Designing a minibinder for a carboxymuconolactone decarboxylase-like protein

The target is a bacterial carboxymuconolactone decarboxylase-like domain-containing protein.

Target sequence: MTDPKKPGIEMRRHVMGDAFVDRALGNATEFTQPLQDFINEHAWGSVWNREGLPLKTRSLITLAALTALKCPQELKGHVRGALNNGCTVEEIREALLHCAVYAGVPAAVVAFRAAQEVIDEYQKPQ

Starting binder sequence: STPEERREKRLEKRVAKEMFKAAAKMTKEQREALREELNAMLKSGRLSPEERTKVKGMRDGISDYMMVELIDKAGIGV

Predicted complex (target, then binder):
């Protein structure tokens, strides 16, 4: 017997953190609301909820895709998400380094720079 | 978890939310300095259990703000 899937918003909170989600919800406008609904339903409520890969593995795949797309702001959020899901700094480094081969060194440099900022803040005394 | 643990978590979360809002009115330097002070208080061993819960909530609220500001400038999120 398997537990019911999490609602998308609950999975998003689990990976990205409550404060992140609260800001995203609080900042939504009439114009952006359909995009937020799509993200919550199709990413967090669907693919992220599938049992076929561990959450940490899904985080590393997400980082690779965002590196290739050259989306450093979104990458920063998912570096935090990867750490929350139990990825180590070493695992994140290896995933981004792998992208230098297959997505190109300039994209990897951008990703490393963005990831470093999040890792530095994450590692500060809490 | 016990009822007391749940009550402490609710207090901690409420304080964190309040501090998150207050942190938005601070400079980066003010946030870093306050977090350092709160961490020192937590290490001191001189806090009552309730004081410890509140100070942890304040520290967590500042940390939450600094992380969210770093990772979500547009507030759209993915």
């Amino acid at each position: 017997m398997t537990d019911p899937k999490k609602p998308g918003i609950e999975m998003r909170r689990h990976v990205m953190g409550d404060a992140f989600v609260d800001r995203a919800l609080g900042n939504a406008t009439e114009f952006t609301q359909p995009l937020q609904d799509f993200i919550n339903e199709h990413a967090w409520g669907s693919v992220w909820n599938r049992e076929g890969l561990p959450l940490k593995t899904r985080s590393l795949i997400t980082l690779a895709a965002l590196t290739a797309l050259k989306c450093p702001q979104e990458l920063k959020g998912h570096v935090r998400g990867a750490l929350n899901n139990g990825c180590t700094v070493e695992e994140i480094r290896e995933a981004l380094l792998h992208c230098a081969v297959y997505a190109g060194v300039p994209a990897a440099v951008v990703a490393f720079r963005a990831a470093q900022e999040v890792i530095d803040e994450y590692q500060k005394p809490q | 978890s016990t009822p007391e643990e749940r009550r402490e978590k609710r207090l901690e979360k409420r304080v964190a939310k309040e501090m998150f809002k207050a942190a938005a009115k601070m400079t980066k330097e003010q946030r870093e300095a306050l977090r350092e002070e709160l961490n020192a208080m937590l290490k001191s061993g001189r806090l009552s259990p309730e004081e410890r819960t509140k100070v942890k909530g304040m520290r967590d609220g500042i940390s939450d703000y600094m992380m969210v500001e770093l990772i979500d400038k547009a507030g759209i999120g993915v």

All structures and effects of sequence changes described here are computed predictions, not measurements.

1. What do the replacements N39I, M66L, L70V and G77S do to the starting binder? Computed binding goes up, making this variant the current lead. Binder Ile39 trades a hydrogen bond to the backbone of target Pro125 for packing against Pro125 and Gln126, which suits a nonpolar side chain. The smaller binder Val70 still rests against target Glu117, Val118 and Glu121, while its backbone hydrogen bond moves from Gln73 to Lys76. Binder Ser77 gains a backbone hydrogen bond to target Arg12 and packing against Phe20. Binder position 66 stays marginal, and no single replacement can be credited.

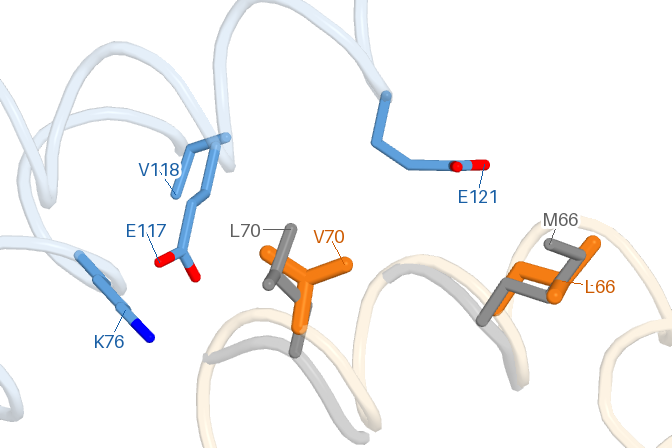
L70V and M66L are shown with target Lys76, Glu117, Val118 and Glu121, with old side chains gray, new ones orange and target residues blue. The close-ups each come from a single predicted structure, whose polar contacts are dashed; some don't hold up in repeat predictions, and the text doesn't count them.

2. How does the current lead respond to D64E, L66W and I71F? The modelled interface deteriorates sharply, and all three are dropped. In the lead, binder Ile71 nestles among target Phe20, Lys76, Gly77 and Val118, and binder Asp64 lies against target Ala19. Every new side chain is larger, so crowding is plausible, but the variant has no reliable placement in which to check this.

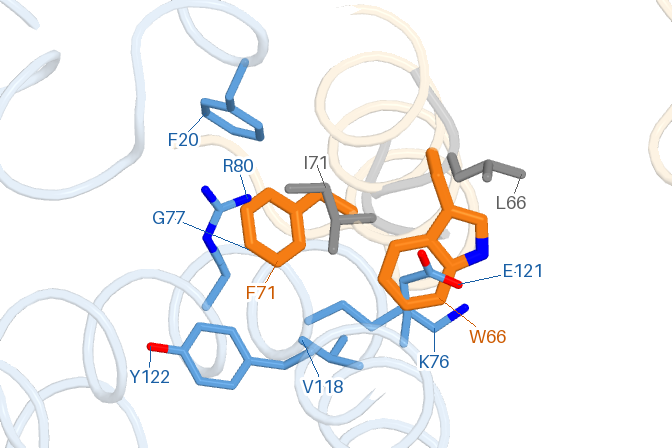
I71F and L66W are overlaid on the earlier pose, near target Phe20, Lys76, Val118 and Glu121.

3. What follows from E32K, A74M and S77H? They are predicted to destabilize the complex greatly, so the lead stands. Binder Glu32 forms a salt bridge with target Lys124, which lysine cannot preserve, and the other two replacements add bulk to the binder's tail. Either might matter, though the new contacts are too uncertain to say.

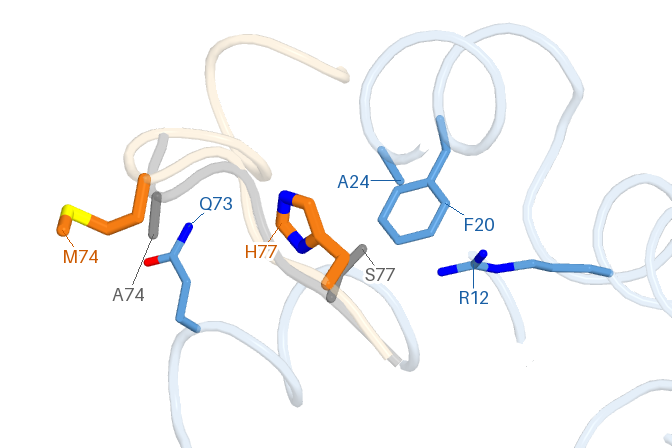
S77H and A74M appear with target Arg12, Phe20, Ala24 and Gln73.

4. Are R35A and D64V helpful or harmful? The pair is predicted to be very harmful and is discarded. Alanine cannot reproduce the salt bridge from binder Arg35 to target Glu121, while valine puts a branched, uncharged group where binder Asp64 meets target Ala19. With no dependable pose for the variant, both remain possible causes.

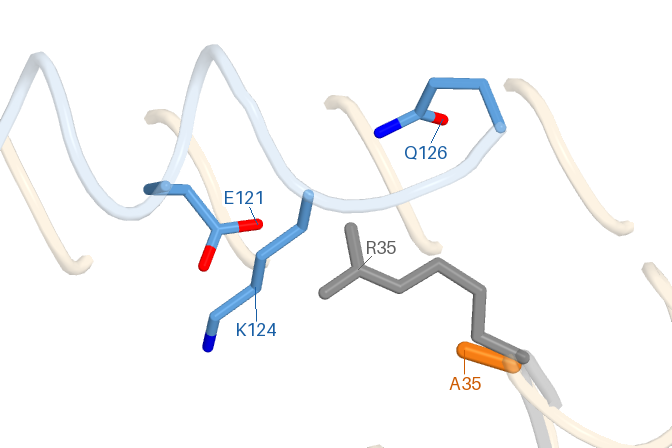
R35A is superimposed on the earlier pose beside target Glu121, Lys124 and Gln126.

5. What is the effect of R52E, V68I and V78L? They are expected to enhance affinity, and all three enter the current lead. Binder Ile68 keeps valine's contacts with target Ala19 and Arg23 and also reaches Phe20, a natural partner for a longer hydrocarbon side chain. Binder position 78 exchanges packing against target Ile39 and Glu74 for a backbone hydrogen bond to Arg12. The salt bridge with target Arg23 passes from binder Glu69 to Asp72, while binder position 52 has no lasting contact in either form. The gain may have several sources.

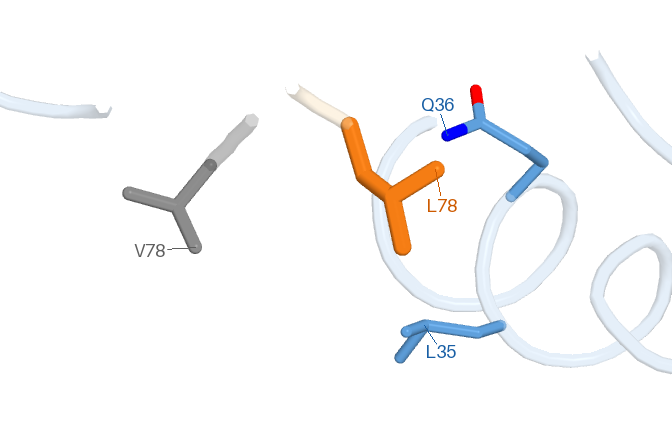
V78L is shown near target Leu35 and Gln36, with the old binder laid onto the new pose.

6. How do R35Q and I68T fare? Computed binding goes down steeply, and neither is kept. Glutamine lacks the charge that pairs binder Arg35 with target Glu121, and threonine brings a hydroxyl to where binder Ile68 meets target Phe20. Both look chemically costly, although the variant cannot be positioned with confidence.

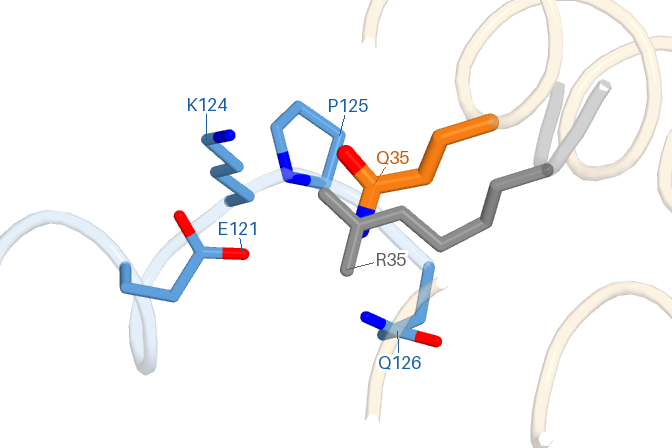
R35Q appears with target Glu121, Lys124, Pro125 and Gln126.

7. What happens with R35M and V70F? A large reduction in affinity is expected, leaving the lead unchanged. Methionine offers much of arginine's length but no charge for target Glu121. Phenylalanine may be too bulky for the spot against target Glu117 and Val118 that accepts leucine or valine. No trustworthy pose is available to separate these ideas.

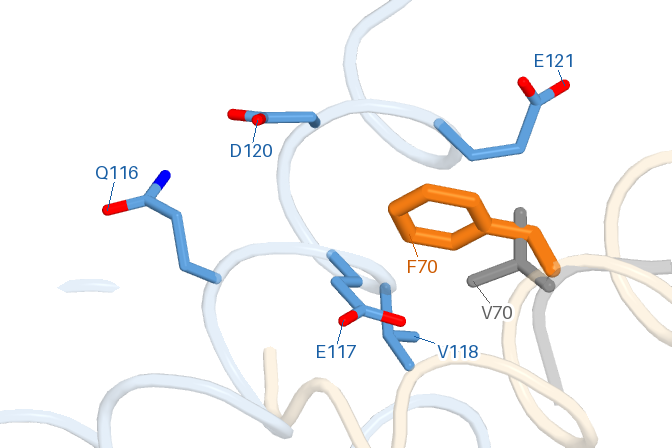
V70F is overlaid on the earlier pose near target Glu117, Val118 and Glu121.

8. Which way do R35H and I68V move the design? The modelled interface deteriorates severely, and the pair is set aside. Binder His35 loses the salt bridge to target Glu121 and only grazes Pro125 and Gln126. Binder Val68 falls short of target Phe20, and the bridge to target Arg23 returns from binder Asp72 to Glu69. Since earlier leads carry Val68, suspicion leans toward R35H, but this round does not isolate it.

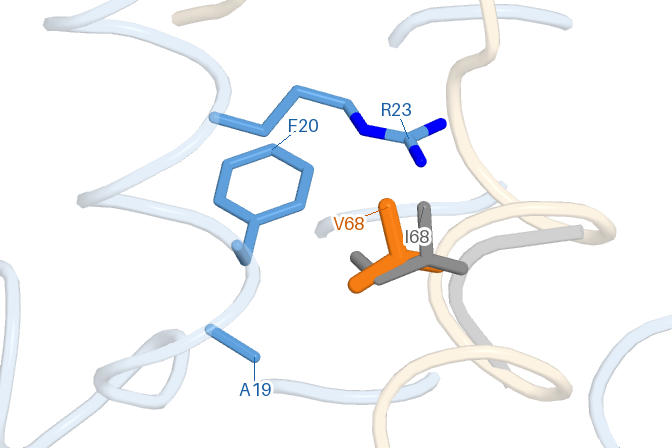
I68V is shown with target Ala19, Phe20 and Arg23.

9. What comes of S63T and A74L? They are predicted to be highly destabilizing and are not retained. In the lead, binder Ser63 hydrogen-bonds to target Gln126, and binder Ala74 just brushes target Arg23. Threonine preserves the hydroxyl, so added bulk at either site could be responsible, but the variant's contacts are unresolved.

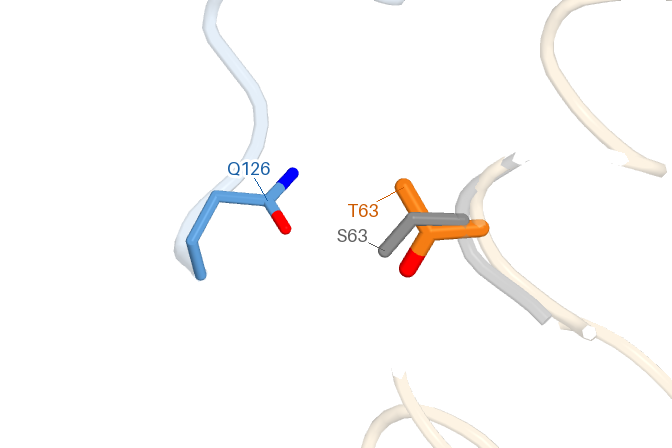
S63T appears beside target Gln126.

10. How do I71Q and D72N affect the complex? Computed binding falls a long way, so both are rejected. Glutamine introduces a polar amide where binder Ile71 lies against target Phe20 and Gly77, and asparagine removes the charge that pairs binder Asp72 with target Arg23. These possible causes are inferred from the lead, because the variant finds no convincing position.

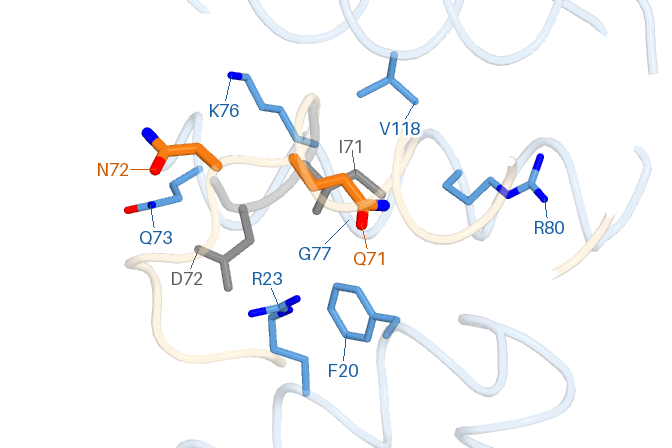
I71Q and D72N are shown with target Phe20, Arg23, Lys76, Gly77 and Arg80.

11. What do R31A, K54E and E69Q bring? The set is predicted to be harmful, and the lead stays. None of these binder positions touches the target consistently, before or after replacement, so the contacts do not explain the decline.

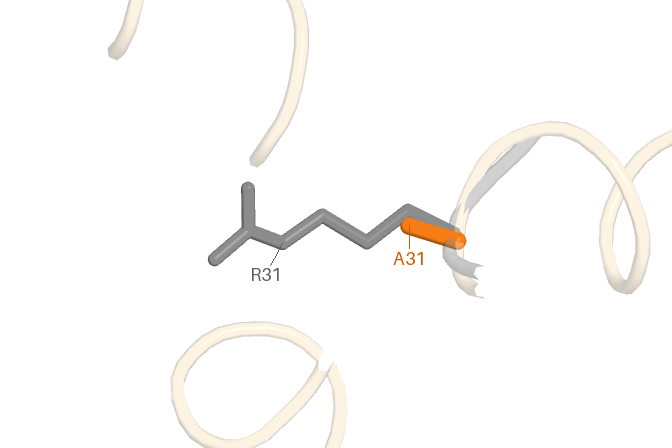
R31A is shown with no target residue near enough to be drawn.

12. Where do D64F, L66A and L78Y take the design? Its modelled interface becomes far poorer, and the replacements are abandoned. Large rings arrive where binder Asp64 meets target Ala19 and where the backbone of binder Leu78 bonds to target Arg12, while binder Leu66, hardly in contact, is shortened. The rings may fit badly, but no reliable pose confirms it.

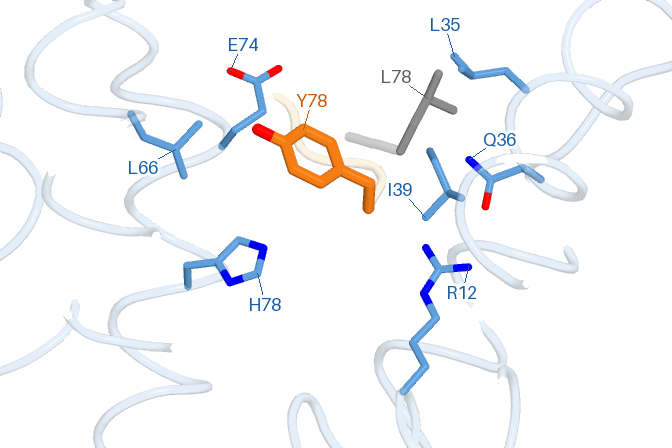
L78Y appears with target Arg12, Leu35, Gln36, Ile39, Glu74 and His78.

13. What is the result of R35H, A74L and S77L? They are expected to reduce affinity greatly, and none is carried forward. Binder position 35 again loses its full charge opposite target Glu121, and two leucines enter tail positions that have little or no contact in the lead. The variant's placement is uncertain, and R35H and A74L each belong to an earlier losing set, so neither can be singled out.

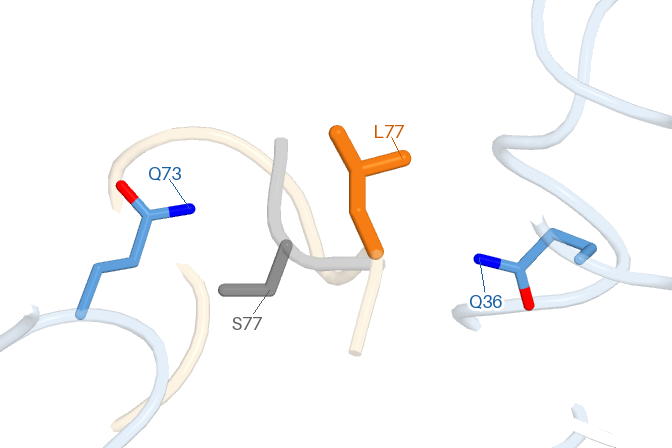
S77L is shown near target Gln36 and Gln73.

14. How does the lead fare with D60N, E69Q and K73P? The modelled interface improves, and this variant becomes the current lead. Binder position 60 still lacks a regular partner, and binder Gln69 only skims target Arg23. Binder Pro73 gives up a backbone hydrogen bond to target Arg23 and lightly touches Lys76. These contacts do not account for the gain, though proline might stiffen the start of the tail. E69Q also appears in round 11, a reminder that a group's outcome cannot be assigned to each member.

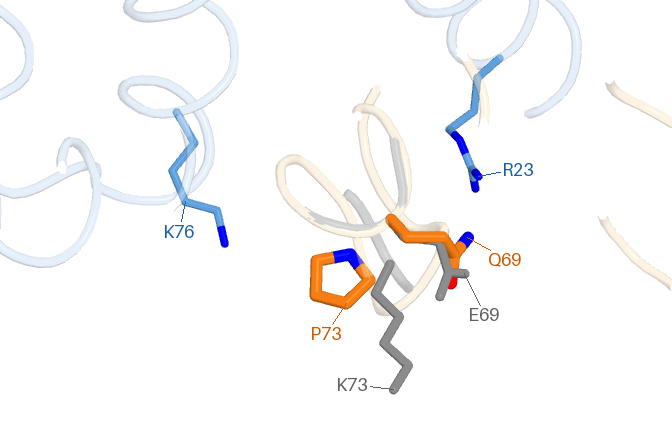
K73P and E69Q appear with target Arg23 and Lys76.

15. What do K17R, M67F and I71F do together? They are predicted to destabilize the complex severely and are dropped. Binder Lys17 is peripheral, but binder Met67 fits against target Arg80, Val118, Glu121 and Tyr122, one helical turn from binder Ile71. Rigid rings may not suit these closely surrounded sites, although the variant's own contacts cannot be established.

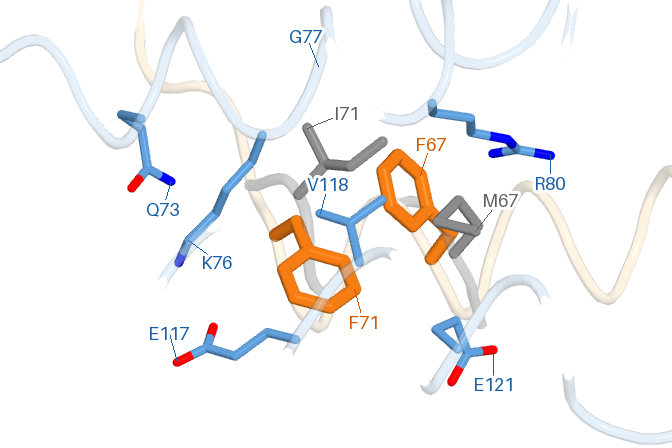
I71F and M67F are shown with target Lys76, Gly77, Arg80, Val118 and Glu121.

16. What changes with K17A, S63A and L78V? Computed binding goes down, so the lead is retained. Binder Ala63 has no hydroxyl to bond with target Gln126, binder position 78 shifts from target Thr32 to Glu74, and binder position 17 loses a faint contact with target Asp22. At target Pro125, packing by binder Ile39 gives way to a hydrogen bond from binder Arg35. The missing hydroxyl is one plausible contributor.

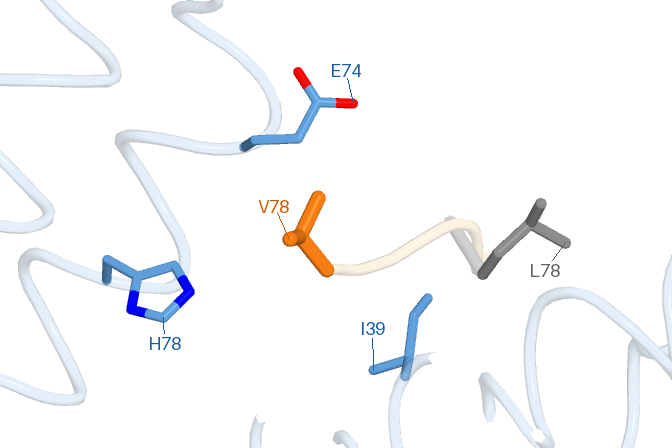
L78V is shown near target Ile39, Glu74 and His78, with the old binder laid onto the new pose.

17. How do the binder replacements F20V and R46K turn out? They are predicted to stabilize the complex, and both are kept. Binder Val20 scarcely reaches target Ala19, against which the phenylalanine packs, and binder position 46 remains without a steady contact. Elsewhere, binder Asp64 gains a hydrogen bond to the backbone of target Ala19, binder Gln69 bonds to target Arg23, and binder Leu78 meets target Asn27, while binder Ile68 leaves target Ala19. The smaller side chain may let the binder settle differently, though neither replacement is tested alone.

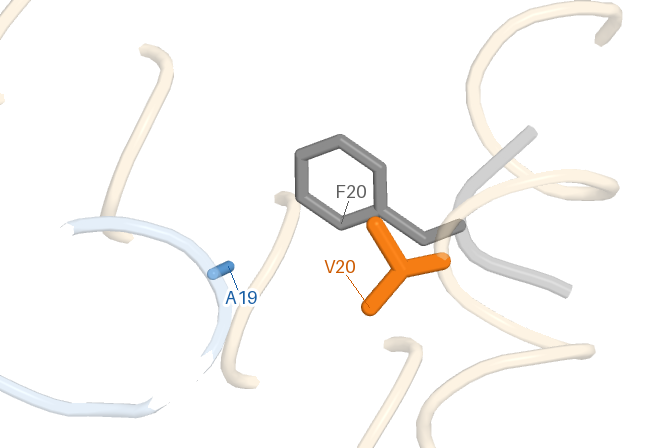
Binder F20V appears beside target Ala19.

The design from round 17 is the best overall, with a confidently modelled interface and computed binding far above that of the start. It carries F20V, N39I, R46K, R52E, D60N, M66L, V68I, E69Q, L70V, K73P, G77S and V78L.

Final binder sequence: STPEERREKRLEKRVAKEMVKAAAKMTKEQREALREELIAMLKSGKLSPEEETKVKGMRNGISDYLMIQVIDPAGISL

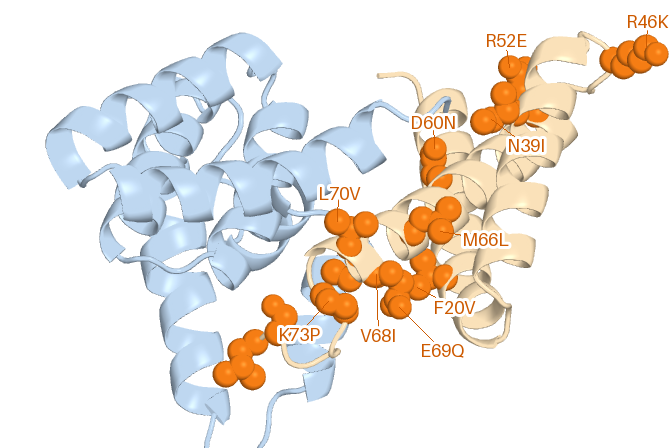
The whole final complex is shown with the target pale blue, the binder pale orange and the side chains that differ from the start as orange spheres.

Against this target, the predictions favor a helix face of nonpolar, nonaromatic side chains. Binder Met67 and Val70 cover the area around target Val118 and Glu121, while binder Ile68 and Ile71 meet target Phe20. Nearby, binder Ile39 packs against the target's last two residues.

Around this core, the predictions favor complementary charges: binder Arg35 with target Glu121, and binder Glu32, Asp64 and Asp72 with target Lys124, Arg80 and Arg23, respectively. The preferred design also places the small hydroxyl side chain of binder Ser63 by target Gln126 and the amide of binder Gln69 by target Arg23. Its tail, with Pro73 and Leu78, forms backbone hydrogen bonds to target Asn27 and Arg12.

The predictions disfavor variants that replace binder Arg35, Ser63 or Asp64, put aromatic rings at binder positions 67, 70 or 71, make 68 or 71 polar, or enlarge 74. Because every round combines replacements, these preferences are inferences from groups of changes.